# Fitting a nanobody around a tryptophan on UPF0102 protein DCY07_01960

A tryptophan projecting from a helix is the landmark of this site on DCY07_01960, a UPF0102 protein from Alphaproteobacteria. The binder is a 124-residue nanobody, numbered sequentially along its chain rather than by an antibody scheme.

Target sequence: MSKQAPHRTTRQKRGLLSYRRGHIAEFQCRIALWLKGYRIIAARYKTHQGEIDLIATRGNTLAFIEVKARRDQLAAAEAVTEAQKARLARTGNLFLARQRGFSRFTIRFDCMIVLPWRWPIHIENAFSPPTI

Starting nanobody: QVQLVESGGSLVQPGGSLRLSCAASGRTSSIDVYGWFRQAPGKEREFVAAILTSGGSTNYADSAKGRFTLSRDNTKNTVYLQMNSLKPDDTAVYYCAALTKSQIESVDGGGGYWGQGTQVTVSS

In silico complex, binder last:
Amino acid sequence: MSKQAPHRTTRQKRGLLSYRRGHIAEFQCRIALWLKGYRIIAARYKTHQGEIDLIATRGNTLAFIEVKARRDQLAAAEAVTEAQKARLARTGNLFLARQRGFSRFTIRFDCMIVLPWRWPIHIENAFSPPTI
Amino acid sequence: QVQLVESGGSLVQPGGSLRLSCAASGRTSSIDVYGWFRQAPGKEREFVAAILTSGGSTNYADSAKGRFTLSRDNTKNTVYLQMNSLKPDDTAVYYCAALTKSQIESVDGGGGYWGQGTQVTVSS
């Protein structure tokens, strides 16, 4: 028995809602980072190898940040996938190759988790980049 | 284009209470978050409490939870920090700060609007 194909309008609405939640989540993360003394130096940094949601500095640390917008705490507990880690690492390395001034910085890979109507959870050093 | 003026700082005994006010003027409709920060002599400025203008969600530093309450009066463009059970460690200059939507979206990281601060001294 074949599954019924989803209605095109329903799929478009789900995609739009997902986009809006991601945009709102990023906005909330920027506020949370400001409260912690970070300076945002790039957002939605896109390359042919991938995209980094936020790049921020505080003191001598440069953090590449993956933002996860989730509906509930159960979904928020899911780990960053290996594919996401690899993409973040490749894109971060390209950022460092293109940008001067970060050679003495400590590089960190963070995750920020955003639930509805909650302040973001900031997980510093959420992962080490996978070996390529 | 936004100006913030703090008031209410005073000398108070340990265990006492104070209410700080931050009055915003100028293009206040663009403000998305208000925050309170503090800086003790010889220490770095630290976060105390923040409130989102949309929905009124609050966030508190661990040192403030259970003792401080942040609230906002929309009609007066004013935020308040009610500080109870004050301790000598709460002695600092308290700063009000605000971010607009455009500053939050800025890549070069606008530092926000800041008041000049109000002194709180808790001394036995």

Nothing here is measured: structures and effects on binding are all computed.

In the starting model, nanobody residues from CDR1, CDR3 and the framework surround target Trp34. The interface also takes in the target's helical Phe27, Arg30, Ile31 and Leu35, its strand residue Ile41 and its loop residue Trp119. Each candidate is built from, and compared with, the best design so far, called the parent sequence.

## Asparagine 59 to aspartate

Binder Asn59, in CDR2, rests against target Trp119. With aspartate there, predicted affinity falls sharply relative to the parent sequence. No reliable binding mode emerges. Since the two side chains are nearly the same shape, the likely problem is a negative charge beside the indole ring.

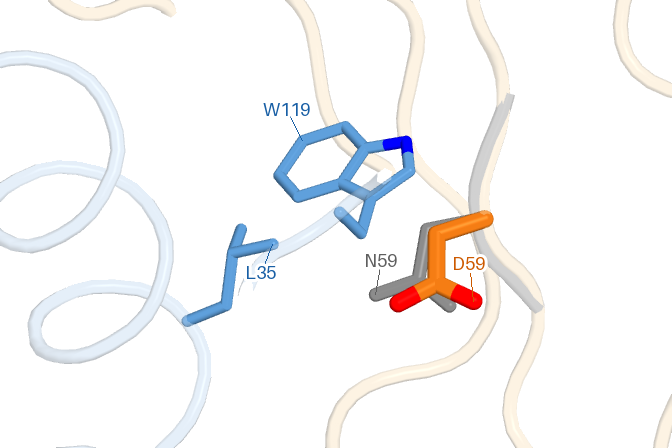
Asparagine 59 (gray) to aspartate (orange), overlaid on the earlier pose, with target Leu35 and Trp119 (blue). Throughout, dashed lines are the polar contacts of just the one model drawn; the text follows the consensus of the predictions, so the two can differ.

## Valine 33 to asparagine, leucine 99 to isoleucine, glutamate 105 to asparagine

Binder Val33 touches target Ile31 and Trp34, and binder Leu99 also meets Trp34. Binder Glu105 lies against target Phe27 and makes a backbone hydrogen bond to target Arg30. If these mutations go ahead, the parent sequence is predicted to remain much the better binder. The candidate cannot be placed with confidence. A polar amide at position 33 may suit its hydrophobic surroundings poorly, but the three effects cannot be separated.

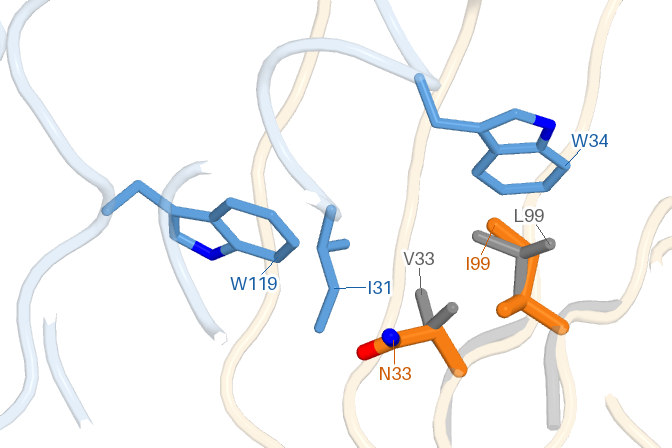
Leucine 99 to isoleucine and valine 33 to asparagine, overlaid on the earlier pose, with target Ile31, Trp34 and Trp119.

## Valine 107 to histidine

Binder Val107, in CDR3, contacts Ile41 on the target's strand. With histidine, the nanobody is expected to bind far less avidly than the parent sequence. Its placement becomes uncertain, perhaps because a flat, polar ring fits this aliphatic patch badly.

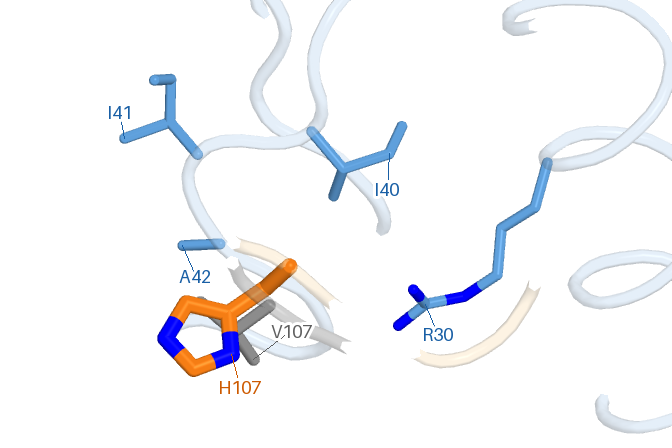
Valine 107 to histidine, with target Arg30, Ile40, Ile41 and Ala42.

## Leucine 99 to phenylalanine

Binder Leu99 leans on target Trp34. Assuming it becomes phenylalanine, the modelled complex is much less stable. No dependable arrangement is found, and the simplest inference is that a bulky ring has too little room beside the tryptophan.

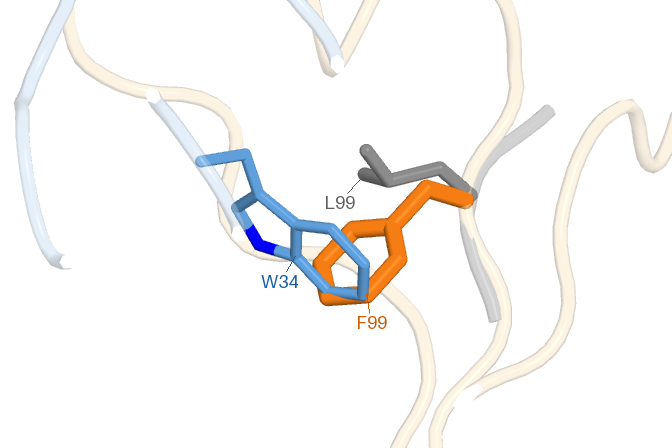
Leucine 99 to phenylalanine, overlaid on the earlier pose, with target Trp34.

## Alanine 50 to leucine, leucine 99 to lysine, glycine 111 to tryptophan

Binder Ala50 sits against target Leu35 and Trp119. Binder Leu99 and Gly111 both engage target Trp34, the glycine through a backbone hydrogen bond. Against the target, this form is predicted to perform far worse than the parent sequence. It has no trustworthy pose. Added bulk at two positions and a charge at the third are all plausible causes.

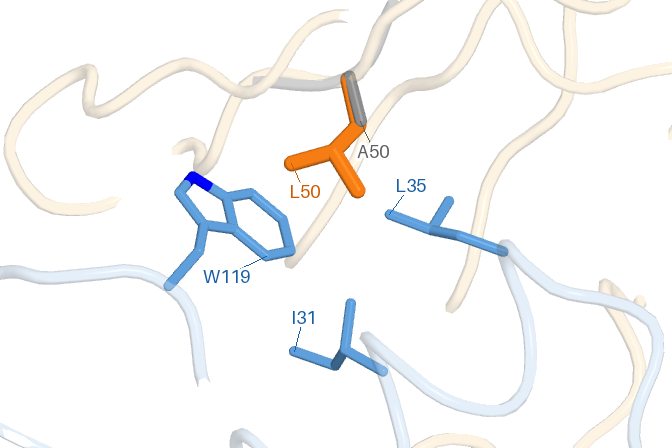
Alanine 50 to leucine, overlaid on the earlier pose, with target Ile31, Leu35 and Trp119.

## Valine 107 to isoleucine

This mutation adds one carbon to binder Val107, which touches target Ile41. Predicted affinity afterwards stands above that of the parent sequence, and the mutation is carried forward. Isoleucine keeps that contact and reaches target Ala42 and Ala43. It probably helps by covering more of the strand while staying branched and aliphatic.

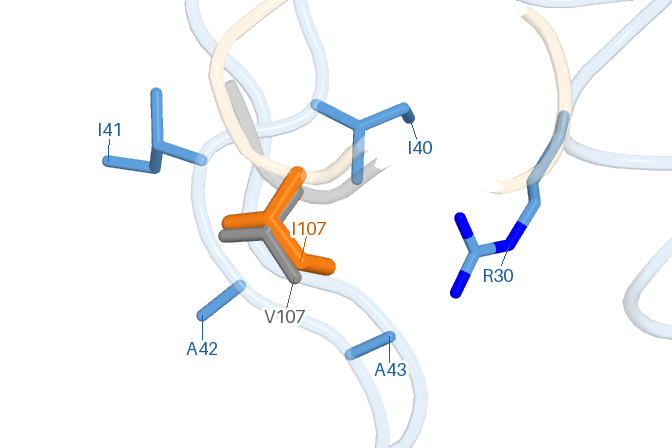
Valine 107 to isoleucine, with target Arg30 and Ile40 through Ala43.

## Aspartate 32 to glutamine, alanine 98 to valine, leucine 99 to alanine

In the new parent sequence, binder Asp32 only grazes target Phe27. Binder Ala98 brushes target Trp34, while binder Leu99 presses against it. Following the three mutations, computed affinity increases, and all are kept.

Binder Gln32 now lies against Phe27, Val98 remains marginal, and Ala99 still contacts Trp34. Elsewhere, binder Val33 gains target Leu35, binder Ile104 gains Trp34, and binder Asp108 forms a salt bridge with target Arg39, although framework Phe37 loses Trp34. A smaller residue at 99 may let the loops settle around the tryptophan, but no single mutation can be credited.

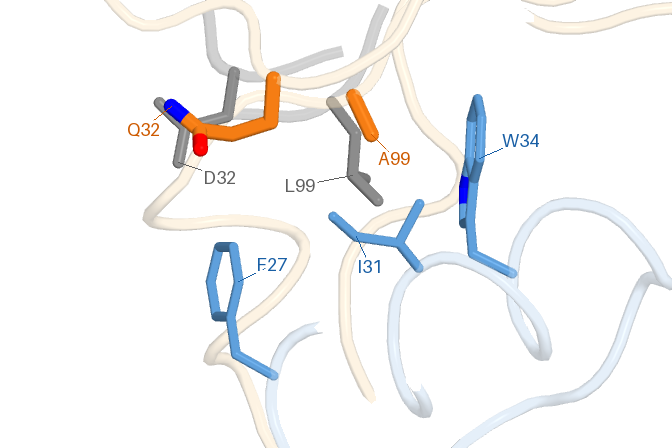
Aspartate 32 to glutamine and leucine 99 to alanine, with target Phe27, Ile31 and Trp34.

## Isoleucine 104 to glutamine

Binder Ile104 now spans target Phe27, Arg30, Ile31 and Trp34, with a backbone hydrogen bond to Arg30. If glutamine replaces it, the parent sequence is predicted to be the better binder by far. The pose shifts, and glutamine retains only the packing against Phe27 and Arg30. Binder Val33, Glu105 and Ile107 also lose their packing with target Leu35, Phe27 and Ile41, respectively. The isoleucine appears to be a hydrophobic anchor that positions the rest.

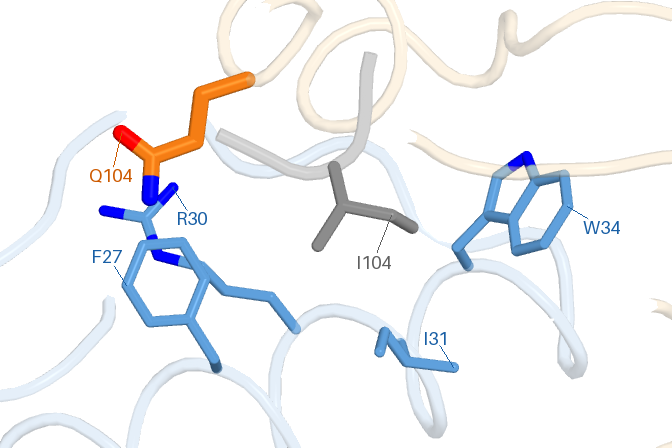
Isoleucine 104 to glutamine, with target Phe27, Arg30, Ile31 and Trp34.

## Serine 57 to leucine, glutamate 105 to aspartate, glycine 112 to leucine

Binder Ser57 and Gly112 just reach target Trp119 and Trp34, respectively, while binder Glu105 engages target Phe27 and Arg30. This candidate is expected to bind much less avidly than the parent sequence. Its docking is unresolved, so contacts offer no explanation. Leucine at 112 might crowd the loop, or the shorter acid might cover Phe27 less well.

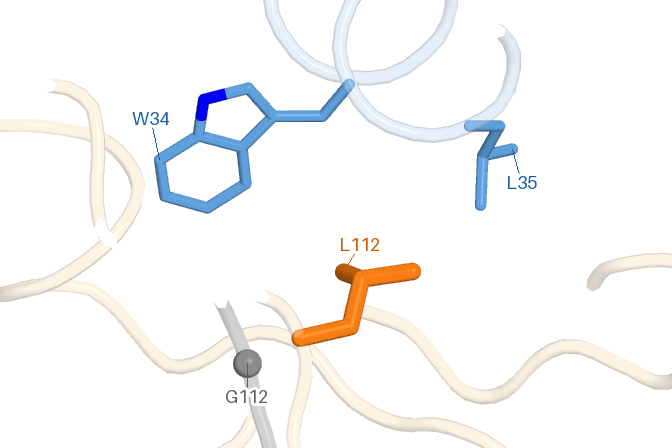
Glycine 112 to leucine, with target Trp34 and Leu35.

## Aspartate 108 to glycine

Binder Asp108 makes the salt bridge to target Arg39 and a backbone-to-backbone hydrogen bond with target Ile40. Assuming the binder acquires glycine here, the complex is predicted to be more stable, so this becomes the parent sequence. The hydrogen bond survives, while the salt bridge disappears, as does the contact of binder Ala97 with target Trp34. These losses do not explain the gain. Possibly glycine lets the backbone meet the strand with less strain.

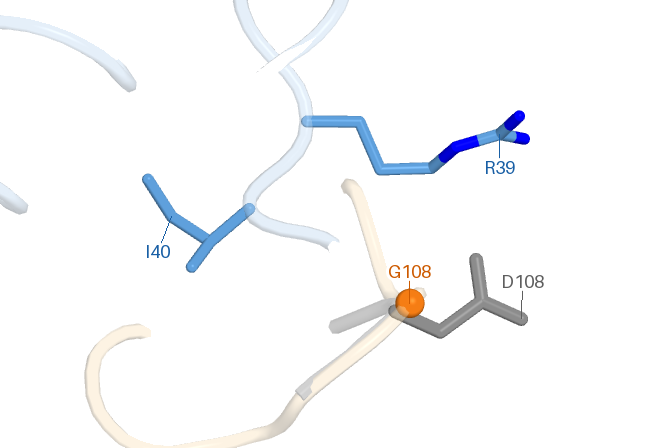
Aspartate 108 to glycine, with target Arg39 and Ile40.

## Asparagine 59 to aspartate, isoleucine 104 to leucine, glycine 112 to leucine

Binder Asn59 contacts target Trp119, binder Ile104 covers the target helix from Phe27 to Trp34, and binder Gly112 skims Trp34. In the prediction, this form performs far worse against the target than the parent sequence. No convincing complex results. Aspartate 59 is already damaging alone and may be sufficient, so little can be inferred about either leucine.

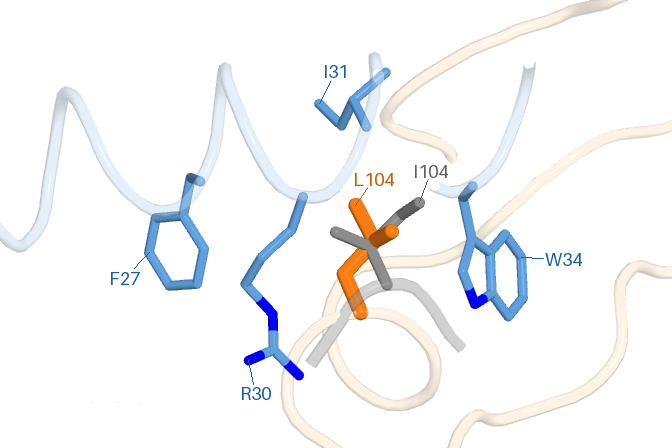
Isoleucine 104 to leucine, with target Phe27, Arg30, Ile31 and Trp34.

## Asparagine 59 to tyrosine, lysine 101 to arginine, isoleucine 107 to tryptophan

Binder Asn59 meets target Trp119, binder Lys101 meets target Phe27, and binder Ile107 now touches target Ile41 and Ala42. Modelled affinity after these mutations stands far below that of the parent sequence. All three new residues keep those partners, and only the contact between binder Val33 and target Leu35 is lost. That hardly explains so large a drop, though larger side chains may touch the same residues while fitting less well.

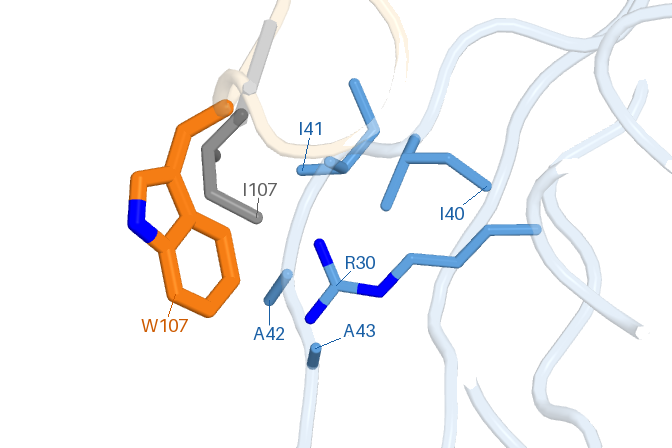
Isoleucine 107 to tryptophan, with target Arg30 and Ile40 through Ala43.

## Alanine 50 to aspartate, leucine 52 to tyrosine, asparagine 59 to tyrosine

These three CDR2 residues all contact target Trp119. Binder Ala50 also touches target Leu35, and binder Leu52 touches target Ile31. Predicted affinity decreases steeply from that of the parent sequence. The nanobody finds no well-defined position, plausibly because a charge and two large rings disrupt a snug hydrophobic cluster.

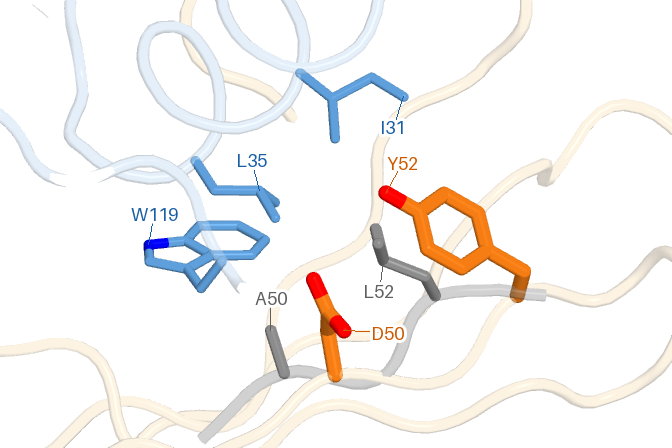
Leucine 52 to tyrosine and alanine 50 to aspartate, with target Ile31, Leu35 and Trp119.

## Serine 57 to valine

Binder Ser57 makes only glancing contact with target Trp117, Arg118 and Trp119. If valine goes in, the candidate is predicted to roughly match the parent sequence, which is retained. Valine packs against all three loop residues, but added contact at this apparent edge of the interface seems to contribute little.

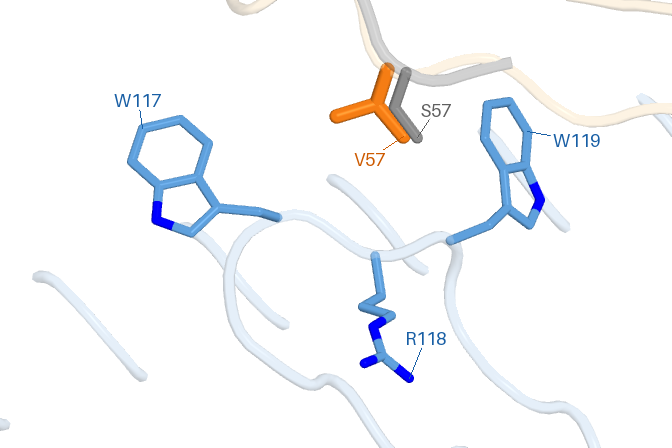
Serine 57 to valine, with target Trp117, Arg118 and Trp119.

## Alanine 50 to leucine

Binder Ala50, tucked against target Leu35 and Trp119, now changes alone. With leucine, the nanobody is expected to bind far less avidly than the parent sequence. No credible binding mode remains. Both residues are hydrophobic, so size is the likely obstacle.

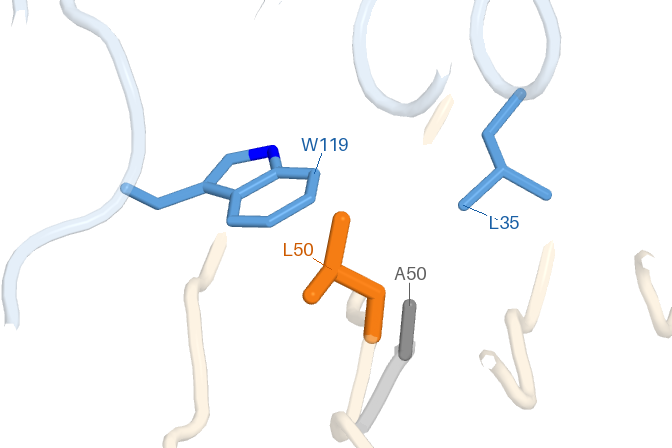
Alanine 50 to leucine, with target Leu35 and Trp119.

## The resulting design and what the target wants

The best design carries aspartate 32 to glutamine, alanine 98 to valine, leucine 99 to alanine, valine 107 to isoleucine and aspartate 108 to glycine. It is predicted to bind far better than the starting nanobody, with a confidently modelled interface.

Final sequence: QVQLVESGGSLVQPGGSLRLSCAASGRTSSIQVYGWFRQAPGKEREFVAAILTSGGSTNYADSAKGRFTLSRDNTKNTVYLQMNSLKPDDTAVYYCAVATKSQIESIGGGGGYWGQGTQVTVSS

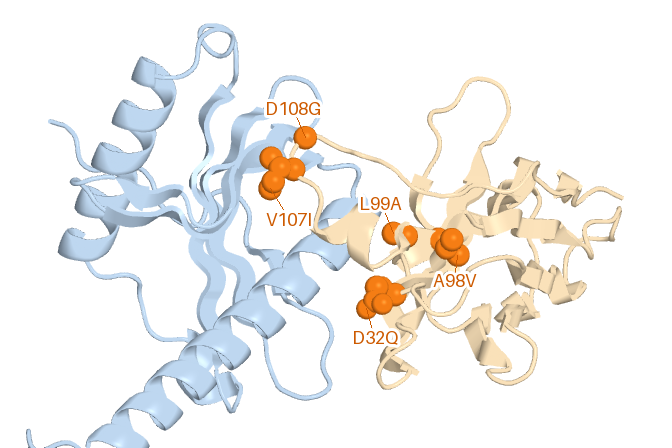
The final complex, with the target pale blue, the binder pale orange and side chains that differ from the start as orange spheres.

The predictions favor a compact hydrophobic surface around target Trp34, Ile31 and Leu35. Binder Ile104 and Val33 supply branched aliphatic side chains, supported by Leu52 and framework Phe37 and Phe47. Small residues suit binder position 50 and probably 99, although alanine 99 appears only alongside other mutations. Binder Gln32, Lys101 and Glu105 lay long side chains against target Phe27, and neutral binder Asn59 suits target Trp119.

Along the target's strand, the predictions favor isoleucine at binder position 107 and glycine at 108, even at the cost of a salt bridge. The best model keeps backbone hydrogen bonds from CDR3 to target Arg30, Trp34 and Ile40.

The single mutations argue against leucine at binder position 50, aspartate at 59, phenylalanine at 99, glutamine at 104 and histidine at 107. Overall, the modelled site prefers a close aliphatic fit to added bulk or polarity in its core.